Target, a DUF86 domain-containing protein from Helicobacter: MFSQESIEKLKDVRDRIQYIFNICKEHKGISIALEDTEQAQPAIIMHFIVCKENIEKITYYGDDIFEIFSKEEIVGFRGIRNIASHDYDGLNLAIIEKTIREFLPQIKDRIDTFLEQQENVFTHKKAH

Starting antibody Fv, with heavy (HC) and light (LC) chains each numbered sequentially: VH: QVQLVQSGAEVKKPGSSVKVSCKASGGTFDDYDYSWVRQAPGQGLEYLGWIDPEIDYTKYNEKFKGRVTITADKSTSTAYMELSSLRSEDTAVYYCAREYYFSWLYSGDMYWGQGTMVTVSS VL: DVVMTQSPLSLPVTLGQPASISCRSSQSLRFLRVFSLLYWFQQRPGQSPRRLIYKASNRDSGVPDRFSGSGSGTDFTLKISRVEAEDVGVYYCMQSLQWPYTFGQGTKLEIK

Computed backbone of the complex, before any changes:
């Protein structure tokens, strides 16, 4: 069972993934949002960076991050941070767009499932 | 250029331990994951475990029941694998490998050490 | 553990002719419904393994374009369009979907 601190970090990651979706919806498209270099693009990238940092903090709280995330998911967030730090070229924006479209929904679903499982375990312990 | 140089061959007695080093050059040590894979003579490949130095995480193959310890030393850019309670079936070439992840769609190049022969005999 | 089964285990090929190696996993290797976590390695005699293909179909840097990977789910194929003398060695598939990562038995490619 994950610590309360780790659970709070996971909830923040879930919420930030949703904020990315909301920004894209408000701009009526992922590529359109990523073309807004003044506001939507920096906001989306910042949410990715915070997700990466919060995921990694779970290890600091003594919980096994790989109970939730595969190695590919962890390195995927690291890859986005690396793109954001060094290069915003069109190829890199295409990678970010594909990540939002094809990976983030499934990652959010995984987090939602895990958080539900943690609530069930907590409720069972409390009943005893 | 990126290189992984492993420590030399070892002959060990059953029940002892071996620690193999893997010195990395090129790039920043913490940007890579380091894996350990072994190959018994005439046999295939088998993962022992891996370490992610950026998040200080280590994963082990449970087949070895805690006999494997993988560590990393950033100050010397060296990864280590220690195998304890050696048995004759642990005779193998032990490889280190490292990989940089560029993105979810594409991987960076993968590099392998030259291998370290560990012979366990009485 | 995910079991990786290669076929054939021994593959004699005439120089300049194509070669095909099959790999089957005991469960789907599909990740996030986007790609398969299947890899191909080459081990030349007396050398360390070398990754040729990652995520089923992507060639590593410096790998000749005569090597190609295909397949998804549970069935994967490595093809060499024209075998050269330097291609002699053992070829392994490997999965990274489920820990521990596991290799196939290997396919020994020889020039006949």
């Amino acid at each position: 069972m994950f610590s309360q601190e780790s659970i709070e970090k996971l909830k923040d990651v879930r919420d930030r993934i949703q904020y990315i979706f909301n920004i894209c919806k408000e701009h009526k498209g992922i590529s359109i949002a990523l073309e807004d270099t003044e506001q939507a693009q920096p906001a989306i990238i910042m949410h990715f960076i915070v997700c990466k940092e919060n995921i990694e903090k779970i290890t600091y709280y003594g919980d096994d991050i790989f109970e939730i995330f595969s190695k590919e998911e962890i390195v995927g967030f690291r890859g986005i941070r690396n793109i954001a730090s060094h290069d915003y070229d069109g190829l890199n924006l295409a990678i970010i767009e594909k990540t939002i479209r094809e990976f983030l929904p499934q990652i959010k679903d995984r987090i939602d499932t895990f958080l539900e499982q943690q609530e069930n375990v907590f409720t069972h312990k409390k009943a005893h | 250029q990126v290189q992984l140089v492993q420590s030399g061959a070892e002959v060990k007695k059953p029940g002892s331990s071996v620690k193999v080093s893997c010195k990395a050059s090129g790039g920043t040590f913490d940007d890579y994951d380091y894996s350990w894979v072994r190959q018994a003579p005439g046999q295939g490949l088998e993962y022992l475990g891996w370490i992610d130095p950026e998040i200080d995480y280590t994963k082990y193959n449970e087949k070895f029941k805690g006999r494997v310890t993988i560590t990393a030393d950033k100050s010397t850019s060296t990864a280590y694998m220690e195998l304890s309670s050696l048995r004759s079936e642990d005779t193998a070439v032990y490889y280190c490998a490292r990989e940089y992840y560029f993105s979810w769609l594409y991987s960076g190049d993968m590099y392998w050490g030259q291998g370290t022969m560990v012979t366990v005999s009485s | 553990d995910v079991v990786m089964t290669q076929s054939p285990l021994s593959l004699p090929v005439t120089l300049g002719q194509p070669a095909s190696i099959s790999c089957r996993s005991s469960q789907s290797l599909r990740f996030l419904r986007v790609f398969s976590l299947l890899y191909w390695f080459q081990q030349r005699p007396g050398q360390s393994p070398r990754r040729l293909i990652y995520k089923a179909s992507n060639r590593d840097s410096g790998v000749p374009d005569r090597f190609s990977g295909s397949g998804s789910g549970t069935d994967f194929t490595l093809k060499i369009s024209r075998v050269e003398a330097e291609d002699v060695g053992v070829y392994y598939c490997m999965q990274s979907l489920q820990w521990p990562y596991t290799f196939g038995q290997g396919t020994k490619l020889e020039i006949k």

All structures and binding outcomes here were computed rather than measured.

## Design 1: HC W50Q, HC K59R

HC Trp50 lay against target Phe66 and Lys71, while HC Lys59 grazed target Asp64. The variant was predicted to engage the target far less strongly than its parent, the starting design. No reliable pose emerged. Losing the tryptophan's broad packing surface may have contributed.

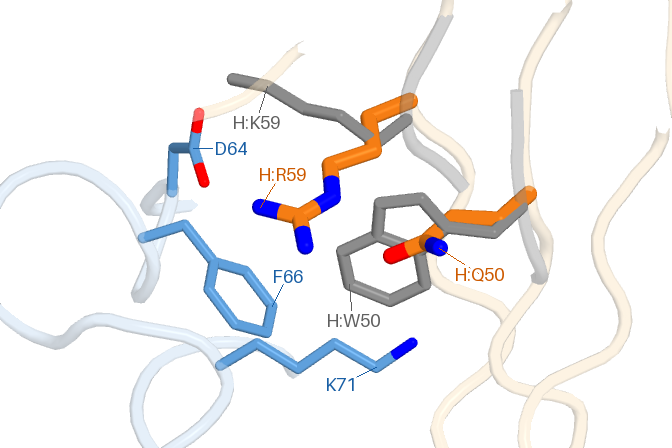
HC W50Q and K59R overlaid on the parent's pose, with old side chains gray, new ones orange, and target Asp64, Phe66 and Lys71 blue. Only one of the repeated predictions is pictured each time, with dashes for its possible hydrogen bonds; the text counts only contacts that most of the models share.

## Design 2: HC E54Y, LC F35I

HC Glu54 formed salt bridges with target Lys52, Arg78 and Arg81 but sat near the like-charged Glu56. LC Phe35 touched target Phe103. Predicted affinity stayed about the same. The tyrosine hydrogen-bonded to target Lys52 and packed against Glu56 and Arg78, while the isoleucine still met Phe103. New contacts and reduced repulsion may have offset the lost salt bridges.

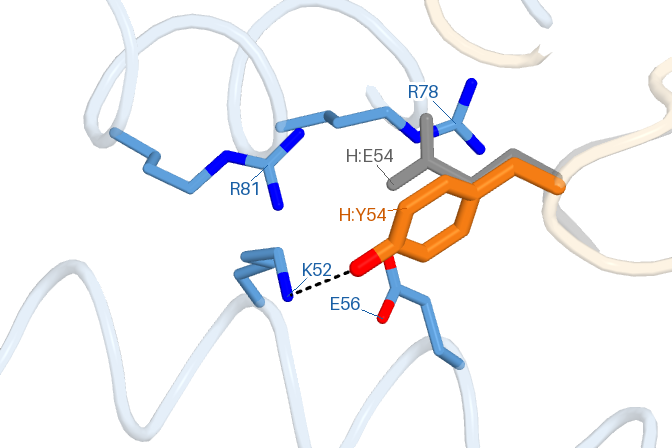
HC E54Y with target Lys52, Glu56, Arg78 and Arg81.

## Design 3: LC R33E, LC F35I

LC Arg33 brushed target Gln106, and LC Phe35 rested on target Phe103. The predicted binding verdict was essentially no change. Both contacts persisted, suggesting that the charge reversal was peripheral and a smaller hydrophobic residue sufficed at LC position 35.

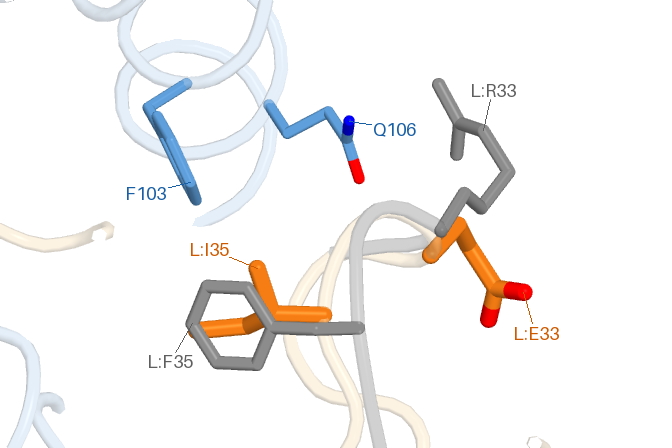
LC F35I and R33E with target Phe103 and Gln106.

## Design 4: LC K55N, LC S96Y

LC Lys55 formed a salt bridge with target Glu72, which LC Ser96 lightly touched. When these mutations entered the parent, predicted binding declined sharply. The binder could not be placed reliably. Removing Glu72's charge partner, crowding it with a ring, or both could have been responsible.

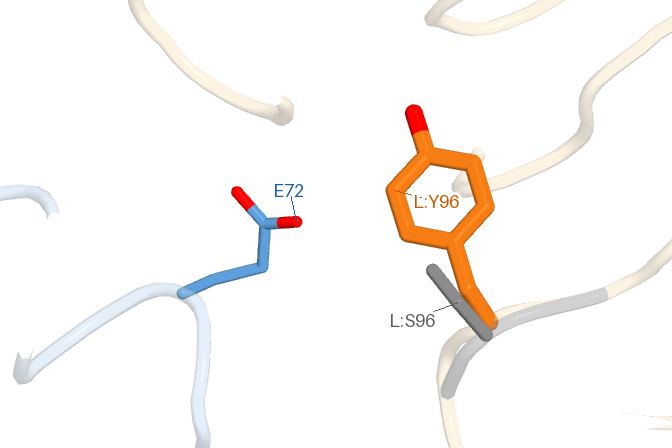
LC S96Y overlaid on the parent's pose beside target Glu72.

## Design 5: HC Y101L, LC S96G

HC Tyr101 packed against target Lys71 and Val75, and LC Ser96 grazed target Glu72. The mutations made predicted binding weaker. The pose was uncertain, so reduced aromatic packing and a looser LC loop were only possible explanations.

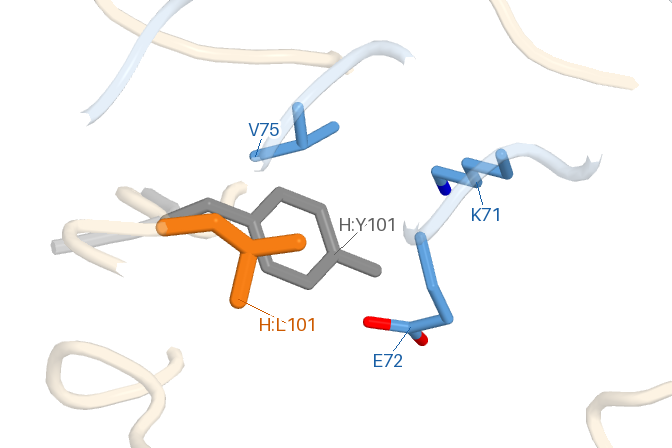
HC Y101L with target Lys71, Glu72 and Val75.

## Design 6: HC S103G, LC F31Y

HC Ser103 skimmed target Gly79 and Ile95, while LC Phe31 lay against target Glu72 and Glu73. What the pair did was boost predicted binding, and this design became the parent.

The tyrosine kept the Glu72 contact and hydrogen-bonded to Glu73. The glycine lightly touched more of the target helix, and the HC Tyr101 backbone gained a hydrogen bond to target Asn82. Both the added hydroxyl and a closer-fitting loop may have helped.

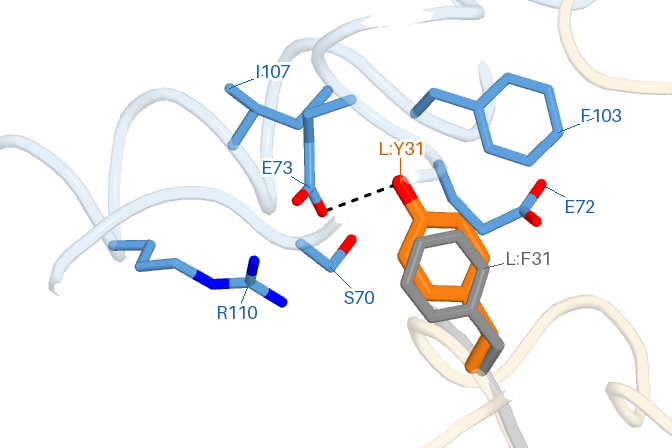
LC F31Y with target Ser70, Glu72, Glu73 and Phe103.

## Design 7: HC I55Y, LC V34F

HC Ile55 contacted target Glu56, and LC Val34 contacted target Phe103. The variant was predicted to engage the target far less strongly than the parent did. It had no dependable pose. Both mutations added bulk, but the cause of the drop remained unclear.

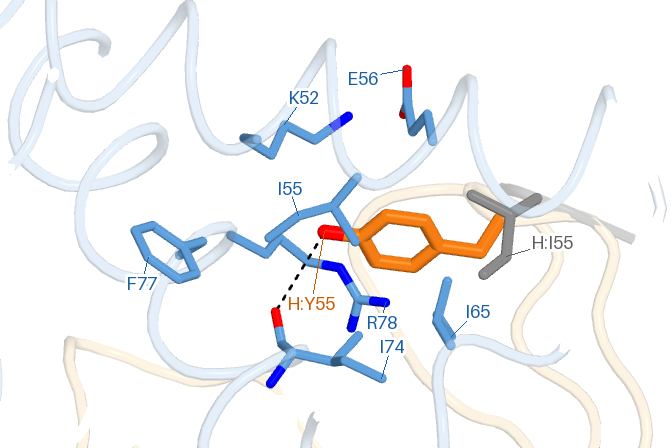
HC I55Y with target Lys52, Glu56, Ile74 and Arg78.

## Design 8: HC Y101W, HC W104I

HC Tyr101 touched target Val75 and bonded through its backbone to Asn82. HC Trp104 nestled among target Glu73, Gly76, Phe77, Ile80, Thr99, Phe103 and Ile107. Predicted affinity fell steeply, and no trustworthy pose remained. Isoleucine may have underfilled that largely hydrophobic pocket, or the new tryptophan may have been too large for its site.

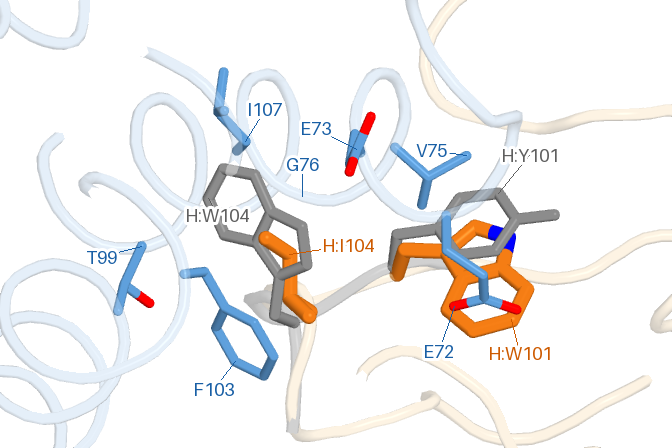
HC W104I and Y101W with target Glu73, Val75, Gly76, Phe103 and Ile107.

## Design 9: HC D52Q, LC R33E

HC Asp52 formed a salt bridge with target Arg78, while LC Arg33 had no lasting contact. The verdict on predicted binding was roughly steady. The glutamine only brushed target Ile74 and Arg78, and LC Glu33 found no stable partner. HC Glu54 also lost its bridge to Arg78, suggesting that pairing with this arginine was dispensable.

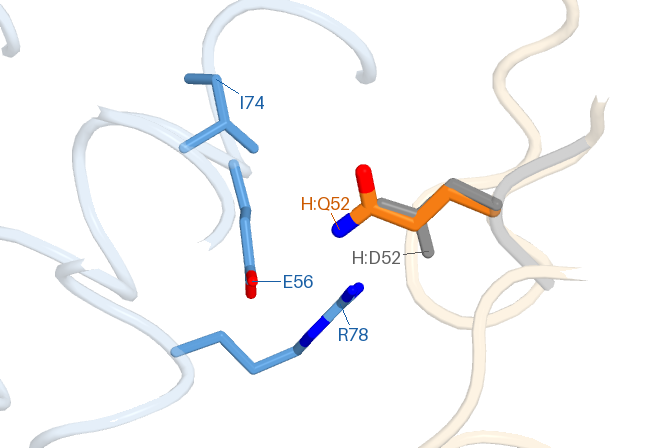
HC D52Q with target Glu56, Ile74 and Arg78.

## Design 10: HC W104F, HC L105E

HC Trp104 filled the hydrophobic pocket, and HC Leu105 leaned on target Lys98 and Phe103. When both mutations were introduced, predicted binding improved, making this the new parent.

The phenylalanine retained the pocket contacts, the glutamate formed a salt bridge with target Lys98, and HC Gly103 gained a backbone-to-backbone hydrogen bond with target Gly79. Charge pairing and a smaller ring plausibly seated the loop better, though their effects were not separated.

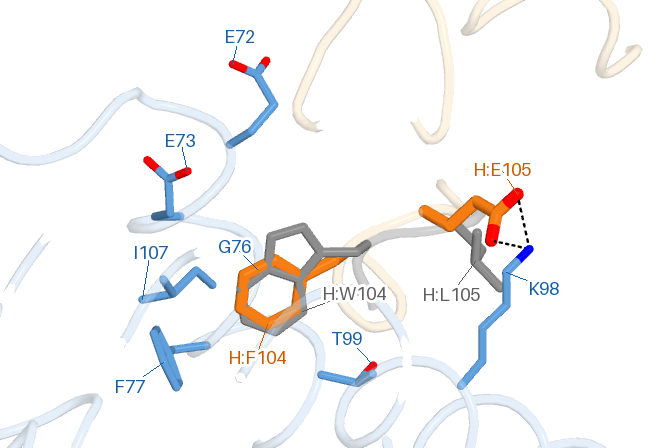
HC W104F and L105E with target Gly76, Phe77, Lys98, Thr99 and Ile107.

## Design 11: HC D52Q, HC F104L

HC Asp52 paired with target Arg78, and HC Phe104 occupied the pocket. The mutations made predicted binding much weaker. The glutamine made only glancing contacts, the leucine no longer packed against target Phe77, Ile80, Thr99 or Ile107, and the backbone bond to target Gly79 disappeared. Since D52Q was tolerated in design 9, an underfilled pocket seemed the likelier cause.

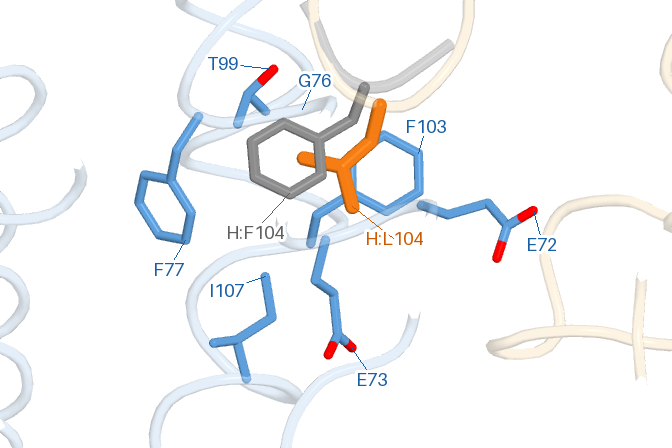
HC F104L with target Glu73, Gly76, Phe77, Thr99, Phe103 and Ile107.

## Design 12: HC D31A, HC F104H

HC Asp31 lightly touched target Arg78, Arg81 and His86, while HC Phe104 sat in the pocket. What these mutations did was greatly reduce predicted binding. The pose was unresolved. Polar histidine may have suited the pocket poorly, although losing an acid near the arginines could also have mattered.

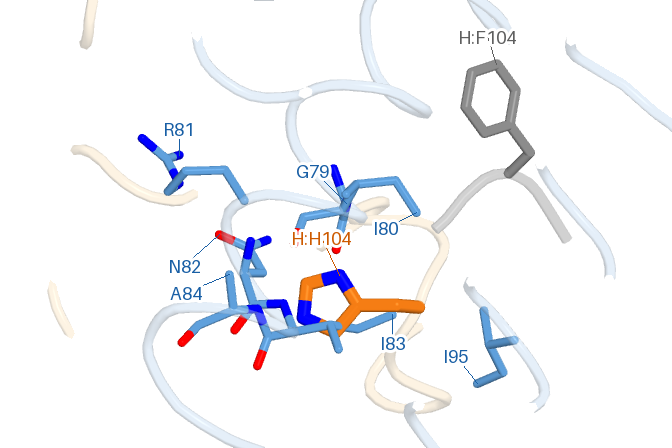
HC F104H overlaid on the parent's pose, with target Gly79, Ile80, Ile83 and Ile95.

## Design 13: HC E54H, LC L32Y

HC Glu54 bridged to target Lys52 and Arg81, close to Glu56. LC Leu32 touched target Phe103 and Gln106, bonding to the latter through its backbone. The variant was predicted to engage the target about as strongly as the parent did. The histidine hydrogen-bonded to target Glu56, while the tyrosine kept the packing and bonded to target Glu73 and Arg110, perhaps balancing the lost salt bridges.

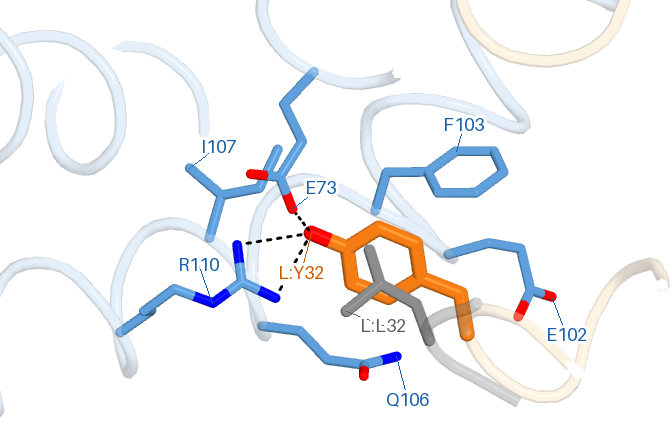
LC L32Y with target Glu73, Phe103, Gln106 and Arg110.

## Design 14: HC I55H, HC F102T

HC Ile55 rested on target Glu56, and HC Phe102 on target Ile83. Predicted affinity went down. The histidine kept its contact and added a hydrogen bond to Glu56, but the threonine merely grazed target Gly79, Ile83 and Ile95, and HC Gly103 lost its backbone bond. Poorer loop packing may have outweighed the new bond.

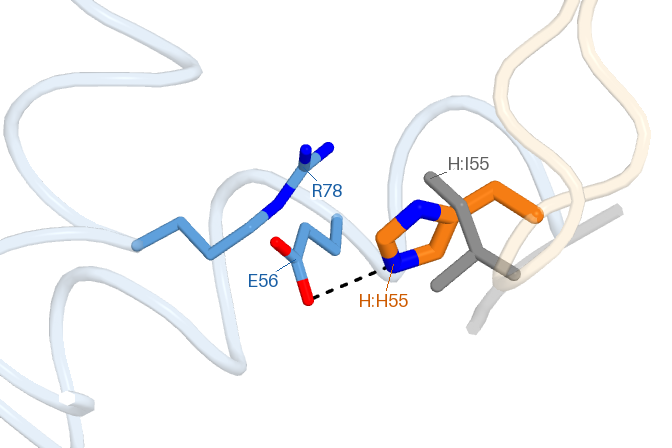
HC I55H with target Glu56 and Arg78.

## Design 15: HC Y101Q, LC Y31K

HC Tyr101 contacted target Val75 and Asn82. LC Tyr31 lay against target Glu72, Glu73 and Phe103, hydrogen-bonding to Glu73. The predicted binding verdict was much worse. The glutamine still met Val75 and bonded to the Glu72 backbone, but the Asn82 bond was gone. The lysine lost the tyrosine's contacts and sat near target Arg110. Charge repulsion and the loss of either ring could have contributed.

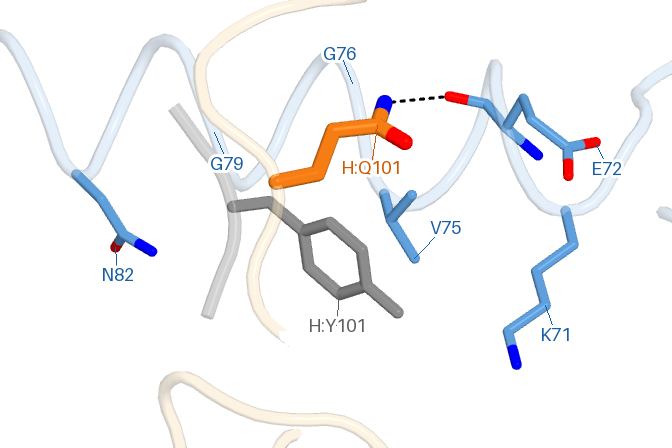
HC Y101Q with target Glu72, Val75 and Asn82.

## Design 16: HC I55Y, LC Y101F

HC Ile55 touched target Glu56, and LC Tyr101 touched target Lys71. When this pair was introduced, predicted binding improved, and both mutations were kept.

HC Tyr55 packed against target Lys52 as well as Glu56, and LC Phe101 stayed on Lys71. HC Phe104 added contact with target Glu72, while HC Asp33 lost its bridge to target Arg78. Broader packing may have helped, though neither mutation was tested alone. Because design 7 shared I55Y, its drop more likely reflected LC V34F or its different parent.

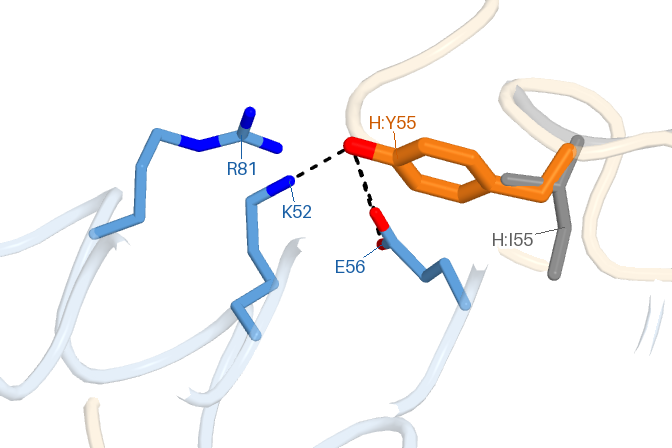
HC I55Y with target Lys52, Glu56 and Arg81.

## What the predictions favored

Design 16 was the best overall, with far stronger predicted binding than the start. It carried HC I55Y, S103G, W104F and L105E, plus LC F31Y and Y101F.

Final sequence: VH: QVQLVQSGAEVKKPGSSVKVSCKASGGTFDDYDYSWVRQAPGQGLEYLGWIDPEYDYTKYNEKFKGRVTITADKSTSTAYMELSSLRSEDTAVYYCAREYYFGFEYSGDMYWGQGTMVTVSS VL: DVVMTQSPLSLPVTLGQPASISCRSSQSLRYLRVFSLLYWFQQRPGQSPRRLIYKASNRDSGVPDRFSGSGSGTDFTLKISRVEAEDVGVYYCMQSLQWPFTFGQGTKLEIK

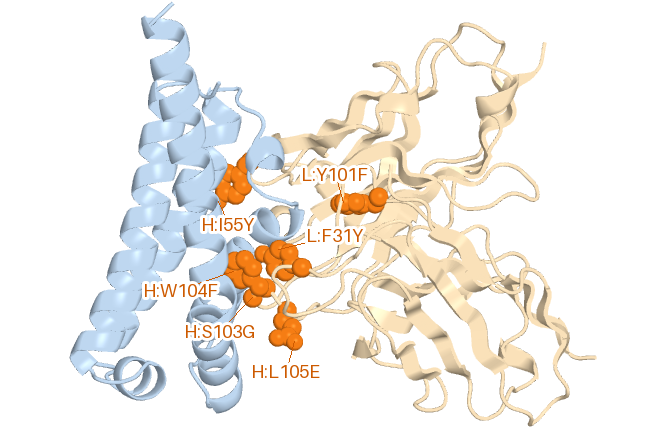
The final complex, with the target pale blue, the binder pale orange and side chains that differ from the start as orange spheres.

Mutations came in pairs, so preferences at single positions were inferences. The predictions favored phenylalanine or tryptophan at HC 104, filling the pocket around target Phe77, Ile80, Phe103 and Ile107. Nearby, they favored rings at HC 101 and 102, glycine at HC 103 against the helix, and an acid at HC 105 facing target Lys98. LC Tyr31 and LC Lys55 suited the target's Glu72 and Glu73 patch, HC Trp50 and LC Phe101 packed against target Lys71, and HC Tyr55 spanned target Lys52 and Glu56.

HC 52 and 54 and LC 32, 33 and 35 tolerated change. The predictions disfavored designs that put aliphatic or polar residues in the pocket, removed the rings at HC 50, 101 or 102, placed a positive charge at LC 31, dropped the charge at LC 55, or added bulk at LC 34 or 96.